# Tuning a nanobody against ribosomal protein bS6

The target is small ribosomal subunit protein bS6 from Verrucomicrobiota.

Target sequence: MTATASNYKATFILDTRGREESVDDLVEGLKAELASVGAEVTAVENIGRQDFVRTPDVKYTAGVYVQYDFTGSPETPAAVLEKLRLNKLVSHKMIQKA

Starting nanobody, numbered sequentially along the chain: QVKLEESGGGLVQAGGSLRLSCAASERISGDYAMAWFRQAPGAEREFVAVIRWLIGFPYYADSVKGRFTISRDNAKVTVYLQMNNLKREDTAVYFCAVKLDGDVILEDEYFDYWGQGTQVTVSS

The predicted pose of the binder on its target:
């Protein structure tokens, strides 16, 4: 059997403005979203709040950076981006092969 | 159609430094990303560093973290790669690339525009 699973790291920037949920709750919710498209999360790191150098919106000046390590197929990174395309919590998404 | 022009490559001794530049032919709108990839002889092209244009988020491959720094000059639509403490394994053709969408998969097949590459050779 040919192995097709690969390791990935996703970096998400969360826009937590106006949300009552804790960052931990938001992180767990996103973990479930990743699982729904076959991204098997193996680690989560809450990097924390970081200021932007330039802002896409004058009122959005910093975000919460979270990294997810996950395994999946070569199609999984694109599926994750599509799943989260309209998710307003996650303002920026970057996925790399680990 | 965006054209990318790399410069700054050359021959350098191990432990030395080089600074690569990549200039875009025209202004690019939105929250695009500019990245550096490299390809050693006989290898697949691999990710090196990326910066998101508006927020300024830099990220690096583990193999270059702490030695390379990516930066940008918004006024010129130019990205730089400062390469310090160069090693023989850094020898490669370095390519500049642009991804127009702000969401990025750091694999070469997902990038929209590519430069022609600039050779970096690190001698012992």
């Amino acid at each position: 059997m040919t192995a097709t699973a690969s390791n990935y790291k996703a970096t998400f920037i969360l826009d937590t403005r106006g949300r009552e949920e804790s960052v931990d709750d938001l992180v767990e919710g996103l973990k479930a979203e990743l699982a729904s498209v076959g991204a098997e999360v193996t680690a989560v790191e809450n990097i924390g709040r970081q200021d932007f150098v330039r802002t896409p919106d004058v009122k959005y000046t910093a975000g919460v950076y979270v990294q997810y390590d996950f395994t999946g197929s070569p199609e999984t990174p694109a599926a994750v981006l599509e799943k989260l395309r309209l998710n307003k919590l996650v303002s920026h998404k970057m996925i790399q092969k680990a | 159609q965006v054209k990318l022009e790399e410069s700054g490559g050359g021959l350098v001794q191990a432990g030395g430094s080089l600074r690569l530049s990549c200039a875009a032919s025209e202004r690019i709108s939105g929250d695009y990303a500019m990245a550096w990839f490299r390809q050693a002889p006989g290898a697949e092209r691999e990710f090196v560093a990326v910066i998101r244009w508006l927020i300024g988020f830099p990220y690096y491959a583990d193999s270059v973290k702490g030695r390379f720094t990516i930066s940008r000059d918004n006024a010129k639509v130019t990205v730089y790669l400062q390469m310090n403490n160069l090693k023989r394994e850094d020898t490669a053709v370095y390519f500049c690339a642009v991804k127009l969408d702000g969401d990025v998969i750091l694999e070469d097949e997902y990038f929209d525009y590519w430069g022609q590459g600039t050779q970096v050779t690190v001698s012992s």

Every structure and outcome here is a model's prediction, and none has been checked by experiment.

## CDR2 and CDR3 along the target's strands

Step 1. The binder's Ile55, in CDR2, rests against the target's Phe52 and His92 and makes a backbone hydrogen bond with Val53. Does changing isoleucine 55 to leucine damage binding?

Result: It doesn't; predicted binding holds steady. Leucine keeps those contacts and reaches the target's Pro56, which the binder's Leu54 lets go. The similar side chains seem interchangeable, and the starting design remains the current lead.

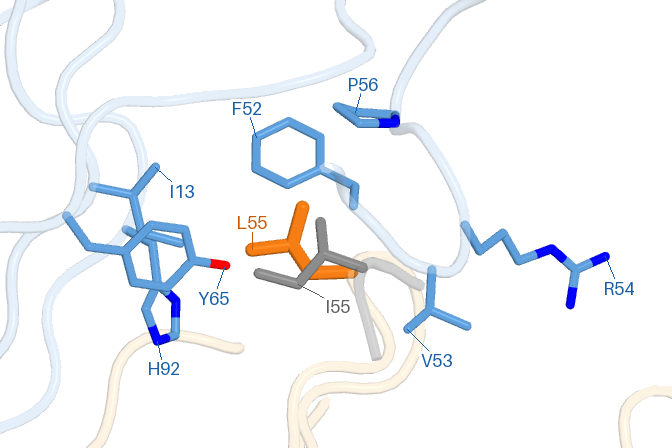
Isoleucine 55 to leucine near the target's Phe52 and His92, with the old side chain gray, the new one orange and target residues blue. The close-ups each come from a single predicted structure, whose polar contacts are dashed; the text goes by what most predictions agree on, which may be fewer bonds.

Step 2. In CDR3, Leu106 lies against the target's Met94 and Gln96 and pairs its backbone with Ile95. If only mutations that improve binding are worth making, does leucine 106 to proline qualify?

Result: It doesn't; predicted binding falls sharply, and the model cannot place the binder confidently. Proline has no amide hydrogen and restricts the backbone, which probably disrupts the pairing.

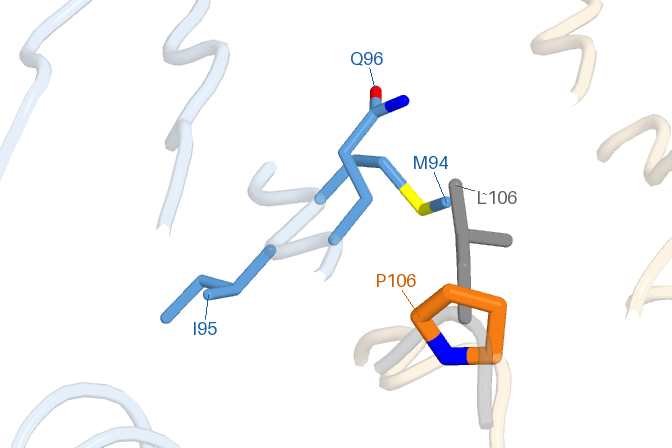
Leucine 106 to proline, beside the target's Met94, Ile95 and Gln96.

Step 3. Next door, Ile105 sits against Pro77, Ala78 and Leu81 on a target helix. With isoleucine 105 to serine, would the complex be more or less stable?

Result: Less stable, by prediction, with no reliable pose. Small, polar serine is presumably a poor cover for this hydrophobic patch.

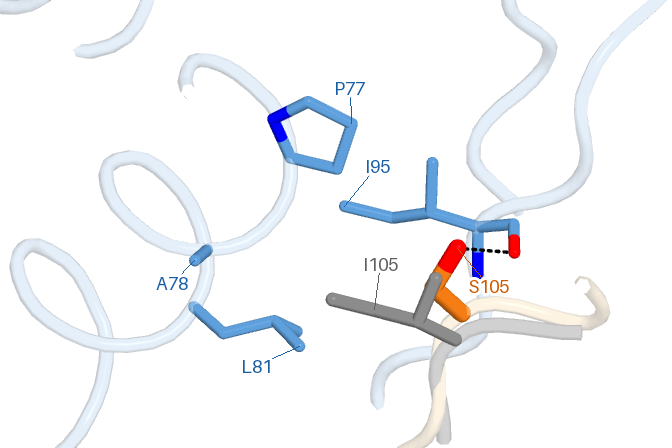
Isoleucine 105 to serine, with the target's Pro77, Ala78 and Leu81.

Step 4. Return to the binder's Leu106, lying across the target's Met94 and Gln96. Does leucine 106 to histidine harm binding?

Result: It does; predicted binding suffers badly, and the pose becomes uncertain. Histidine can make ordinary backbone bonds, so this loss suggests that leucine's nonpolar side chain matters too.

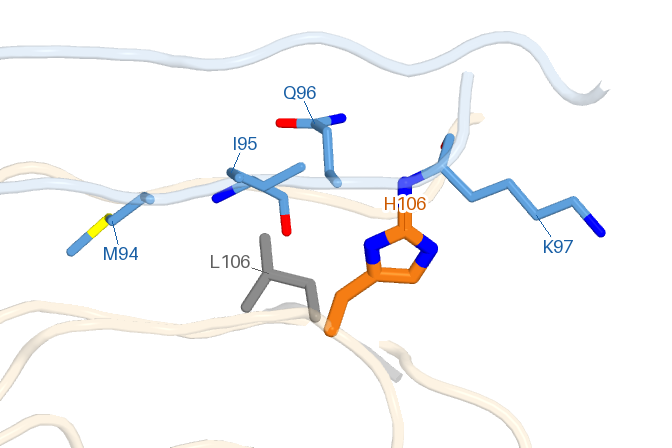
Leucine 106 to histidine, near the target's Met94, Gln96 and Lys97.

Step 5. Val50, in CDR2, only grazes the target's Met94. Would valine 50 to isoleucine earn a place on a budget reserved for improvements?

Result: It wouldn't; predicted binding is flat. Isoleucine also just brushes Met94, so the extra carbon apparently adds little. Valine stays.

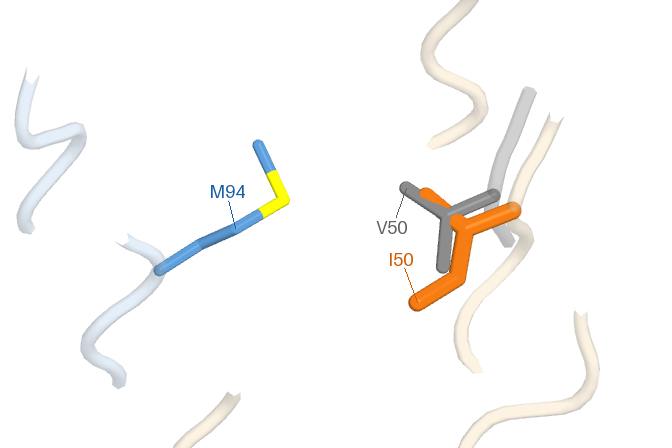
Valine 50 to isoleucine, with the target's Met94.

Step 6. Val104, in CDR3, forms backbone hydrogen bonds with the target's Lys93 and Ile95 and leans on Met94. Would valine 104 to isoleucine make the complex more or less stable?

Result: More stable, the model predicts, and this becomes the current lead. Ile104 keeps the same partners, though the binder's Asp103 loses a hydrogen bond to the Lys93 backbone. Isoleucine shares valine's liking for strands and may cover Met94 better, but the contacts do not establish that.

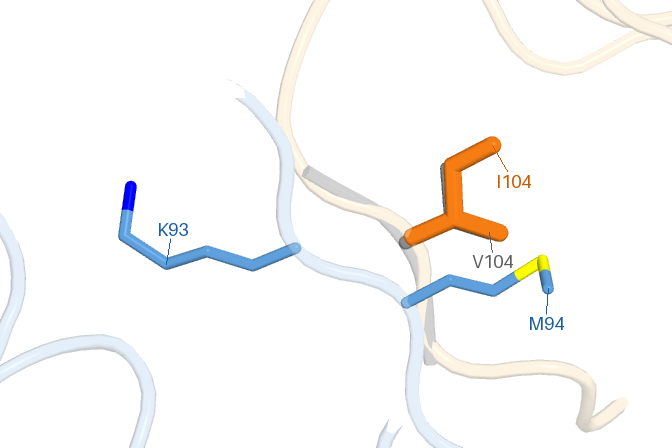
Valine 104 to isoleucine, next to the target's Lys93 and Met94.

## The tip of CDR2

Step 7. In the current lead, Leu54 touches the target's Arg54 and bonds to it backbone to backbone. Does leucine 54 to phenylalanine damage binding?

Result: It does; predicted binding suffers, and leucine stays. The ring keeps both interactions and adds the target's Pro56, while the binder's Ile55 reaches Ile13 and Asp103 regains its backbone bond. These gains leave the decline unexplained.

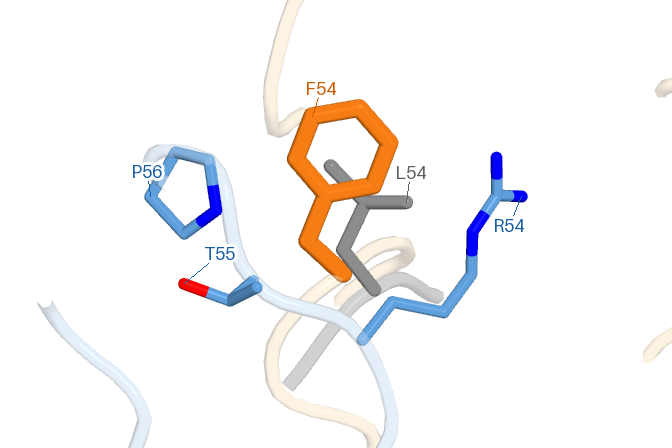
Leucine 54 to phenylalanine, by the target's Arg54, Thr55 and Pro56.

Step 8. The binder's Ile55 still contacts the target's Phe52 and His92, with a backbone bond to Val53. If a mutation must improve binding to be kept, does isoleucine 55 to glutamate qualify?

Result: It qualifies; predicted binding rises greatly, making this the current lead. Glu55 gives up those partners to lie against the target's Tyr65 and hydrogen-bond with it. The binder's Val50 now presses on Met94, and Asp103 recovers its bond to the Lys93 backbone while leaving Leu81. A carboxylate suits a tyrosine hydroxyl, and that pairing may settle the loop in a better position.

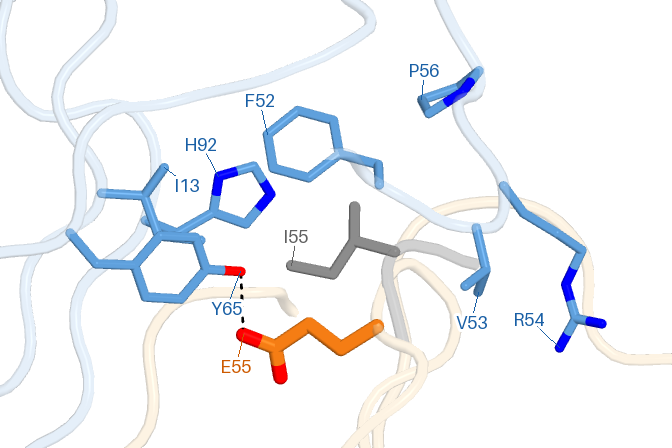
Isoleucine 55 to glutamate, among the target's Phe52, Tyr65 and His92.

## Around the target's His92 and Lys93

Step 9. Asp103, in CDR3, rests on the target's Lys93, forms a salt bridge with it and hydrogen-bonds to its backbone. After aspartate 103 to glutamate, would the complex be more or less stable?

Result: Far less stable in the prediction, with no trustworthy pose. The charge is unchanged, so the longer side chain probably cannot reproduce aspartate's geometry.

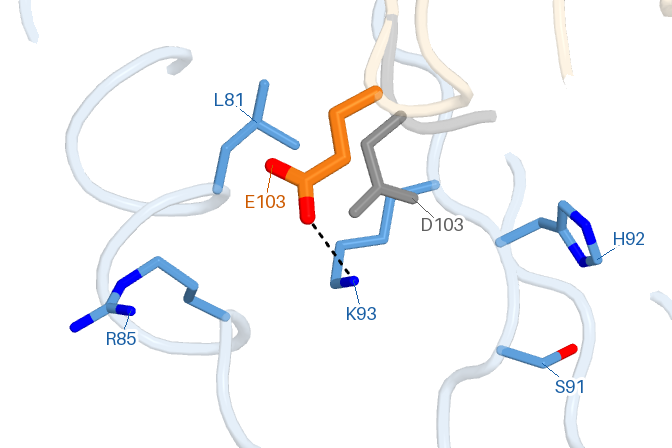
Aspartate 103 to glutamate, near the target's Leu81, Arg85 and Lys93.

Step 10. The binder's Arg52, in CDR2, lies against the target's Met94. Does arginine 52 to tyrosine hurt binding?

Result: It does; predicted binding suffers heavily. Tyrosine touches both His92 and Met94, but the binder shifts. Despite new contacts elsewhere, its Glu55 leaves the target's Tyr65, and Asp103 loses the bond to the Lys93 backbone. The rigid ring seems to fit only at the expense of these polar links.

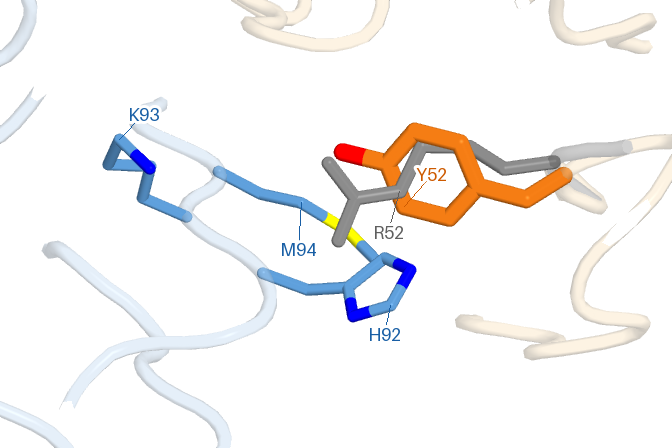
Arginine 52 to tyrosine by the target's His92 and Met94, with the old binder laid onto the new pose.

Step 11. Consider Asp103 again, with its salt bridge and backbone bond to the target's Lys93. With funds only for improved binders, is aspartate 103 to glutamine worth making?

Result: It isn't; predicted binding drops steeply, and the binder's placement is in doubt. Glutamine is longer and uncharged, so it likely misses the fit as well as the salt bridge.

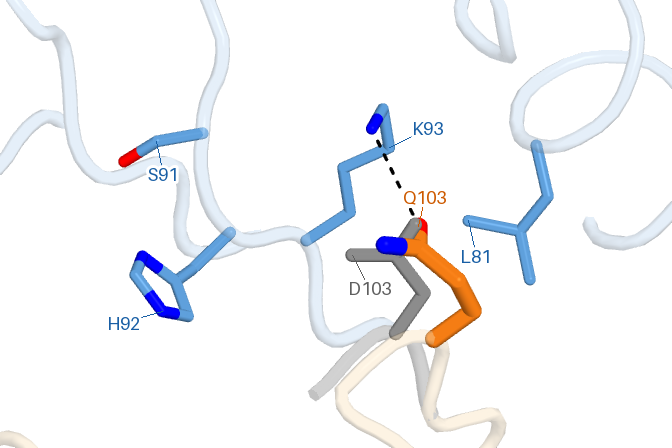
Aspartate 103 to glutamine, beside the target's Ser91, His92 and Lys93.

Step 12. In the current lead, Leu54 nestles against the target's Phe52 and His92, with backbone bonds to Val53 and Arg54. Would leucine 54 to aspartate leave the complex more or less stable?

Result: Much less stable, as modelled. The backbone bonds survive, but the side-chain packing disappears, along with the hydrogen bond from the binder's Asp31 to His92. A short, charged group probably cannot replace hydrophobic contact with these rings.

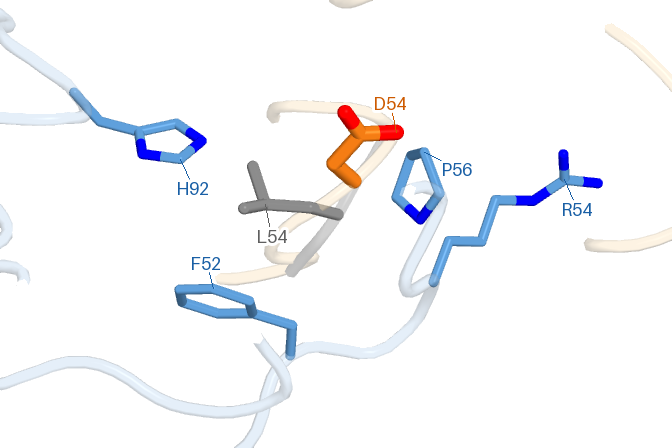
Leucine 54 to aspartate, with the target's Phe52, Arg54 and His92.

## Across the three binding loops

Step 13. Tyr59, in CDR2, sits on the target's Met94. Does tyrosine 59 to phenylalanine damage binding?

Result: It does; predicted binding weakens greatly. Phenylalanine touches Met94 and Thr11, while the binder's Val50 slips off Met94. The missing hydroxyl bonded to the target's Gln67 and Gln96 in the starting design but shows no such bond in the current lead, so the size of the loss is hard to explain.

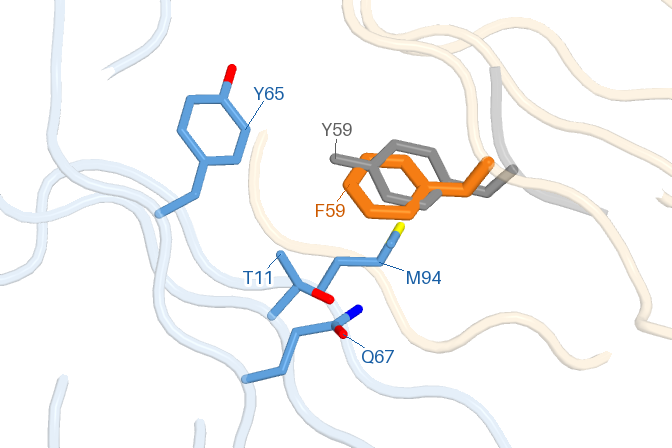
Tyrosine 59 to phenylalanine, near the target's Thr11, Gln67 and Met94.

Step 14. The binder's Asp103 remains paired with the target's Lys93 through charge and a hydrogen bond. Does aspartate 103 to lysine make the cut, if only gains count?

Result: It doesn't; predicted binding goes far down, and no dependable pose emerges. A long, positive side chain would likely repel Lys93. Together, the substitutions here suggest that both length and charge matter.

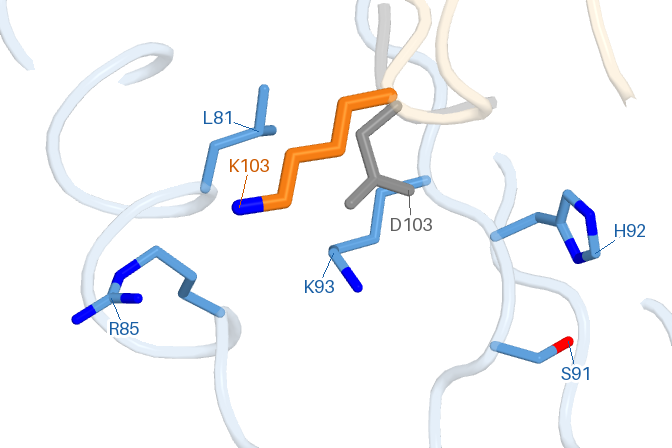
Aspartate 103 to lysine near the target's Arg85 and Lys93, with the variant laid onto the earlier design's pose.

Step 15. Asp31, in CDR1, hydrogen-bonds to the target's His92. With aspartate 31 to valine, would the complex be more or less stable?

Result: Predicted to be far less stable. Valine finds no lasting contact with the target. The binder's Asp103 touches Leu81 again, but Glu55 loses its hydrogen bond to Tyr65. Asp31 may therefore help hold the neighbouring loop in place.

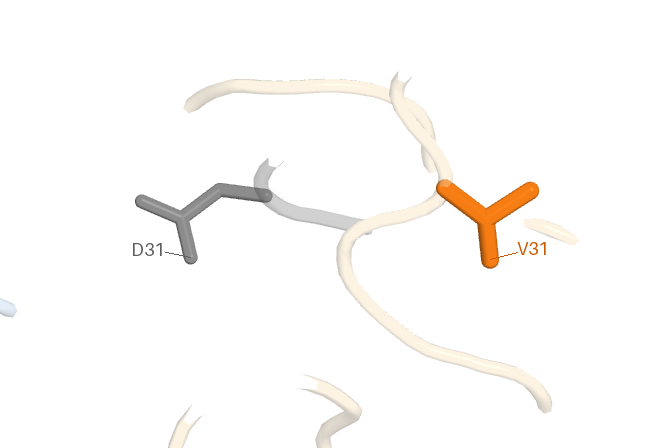
Aspartate 31 to valine, with the old binder laid onto the new pose and no target residue close enough to draw.

Step 16. Back in CDR2, Tyr59 rests its ring on the target's Met94. Does tyrosine 59 to isoleucine impair binding?

Result: It does; predicted binding suffers severely. Isoleucine contacts Thr11 and Met94. Other contacts appear, but the binder's Val50 leaves Met94 and Glu55 trades Tyr65 for His92. As with phenylalanine, hydrophobic contact alone seems unable to replace tyrosine.

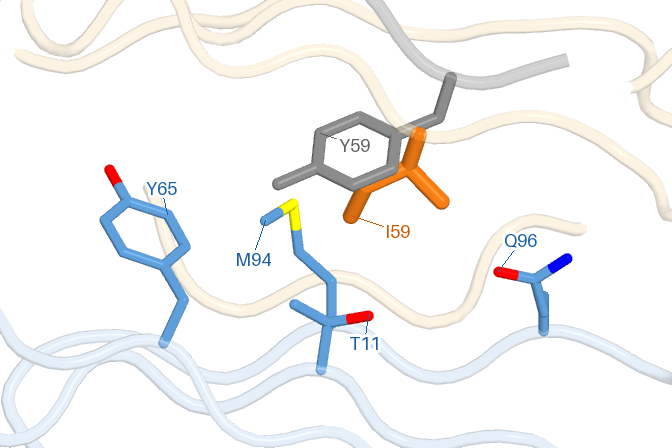
Tyrosine 59 to isoleucine, among the target's Thr11, Tyr65 and Met94.

Step 17. With Glu55 beside it, Leu54 touches the target's Phe52 and His92 and pairs its backbone with Val53 and Arg54. On a budget for improvements only, does leucine 54 to phenylalanine qualify in this setting?

Result: It qualifies; predicted binding goes up, and the mutation is kept. The ring retains those contacts and adds the target's Ile13, Arg54 and Pro56, while the binder's Phe57 reaches Ile47. The same mutation lost ground in step 7, when Ile55 occupied the spot by Phe52 and His92. Glu55, turned toward Tyr65, has probably freed that space for the ring.

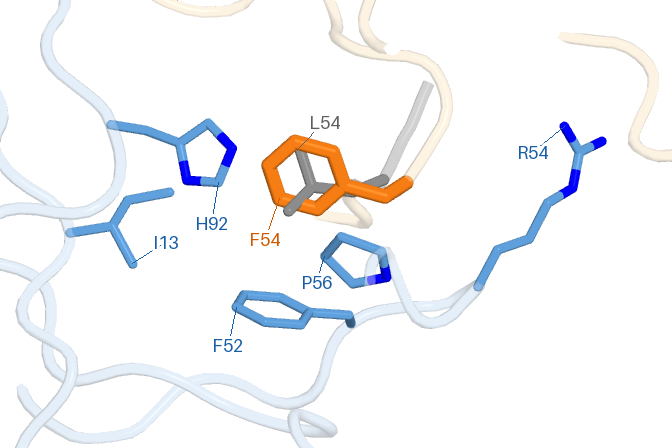
Leucine 54 to phenylalanine, among the target's Ile13, Phe52, Pro56 and His92.

## The whole interface

The best design carries valine 104 to isoleucine, isoleucine 55 to glutamate and leucine 54 to phenylalanine. It is predicted to bind far better than the starting nanobody, with a confidently modelled interface.

Final sequence: QVKLEESGGGLVQAGGSLRLSCAASERISGDYAMAWFRQAPGAEREFVAVIRWFEGFPYYADSVKGRFTISRDNAKVTVYLQMNNLKREDTAVYFCAVKLDGDIILEDEYFDYWGQGTQVTVSS

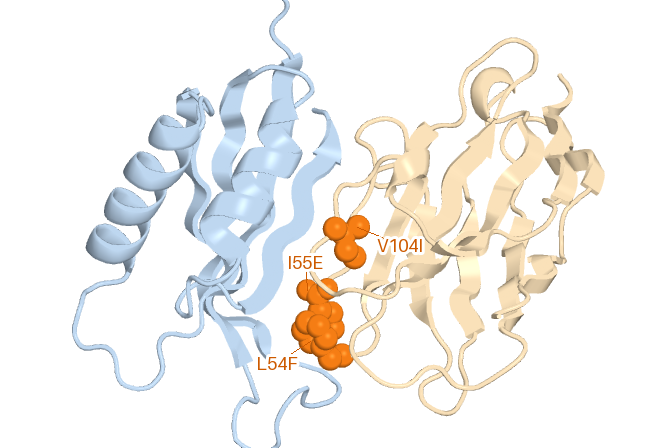
The final complex, with the target pale blue, the binder pale orange and side chains that differ from the start as orange spheres.

The predictions favor a CDR3 whose backbone pairs with the target's strand from Lys93 to Ile95. Binder position 103 needs short, negative aspartate facing Lys93. Positions 104 to 106 call for aliphatic side chains: isoleucine on Met94, isoleucine on the helix at Pro77, Ala78 and Leu81, and leucine across Met94 and Gln96.

In CDR2, they favor glutamate at 55, bonded to the target's Tyr65, and, once that is present, phenylalanine at 54 among the target's Ile13, Phe52, Pro56 and His92. The binder's Arg52 and Tyr59 are best kept against Met94, and its Asp31 against His92. Position 50 accepted valine or isoleucine in the starting design.

They argue against proline in the paired strand, polar replacements at 54, 105 or 106, a longer side chain at 103, and swapping the polar groups at 31, 52 or 59 for the more hydrophobic ones tried here. Extra contacts alone do not assure better predicted binding, and a side chain's value can change when its neighbour does.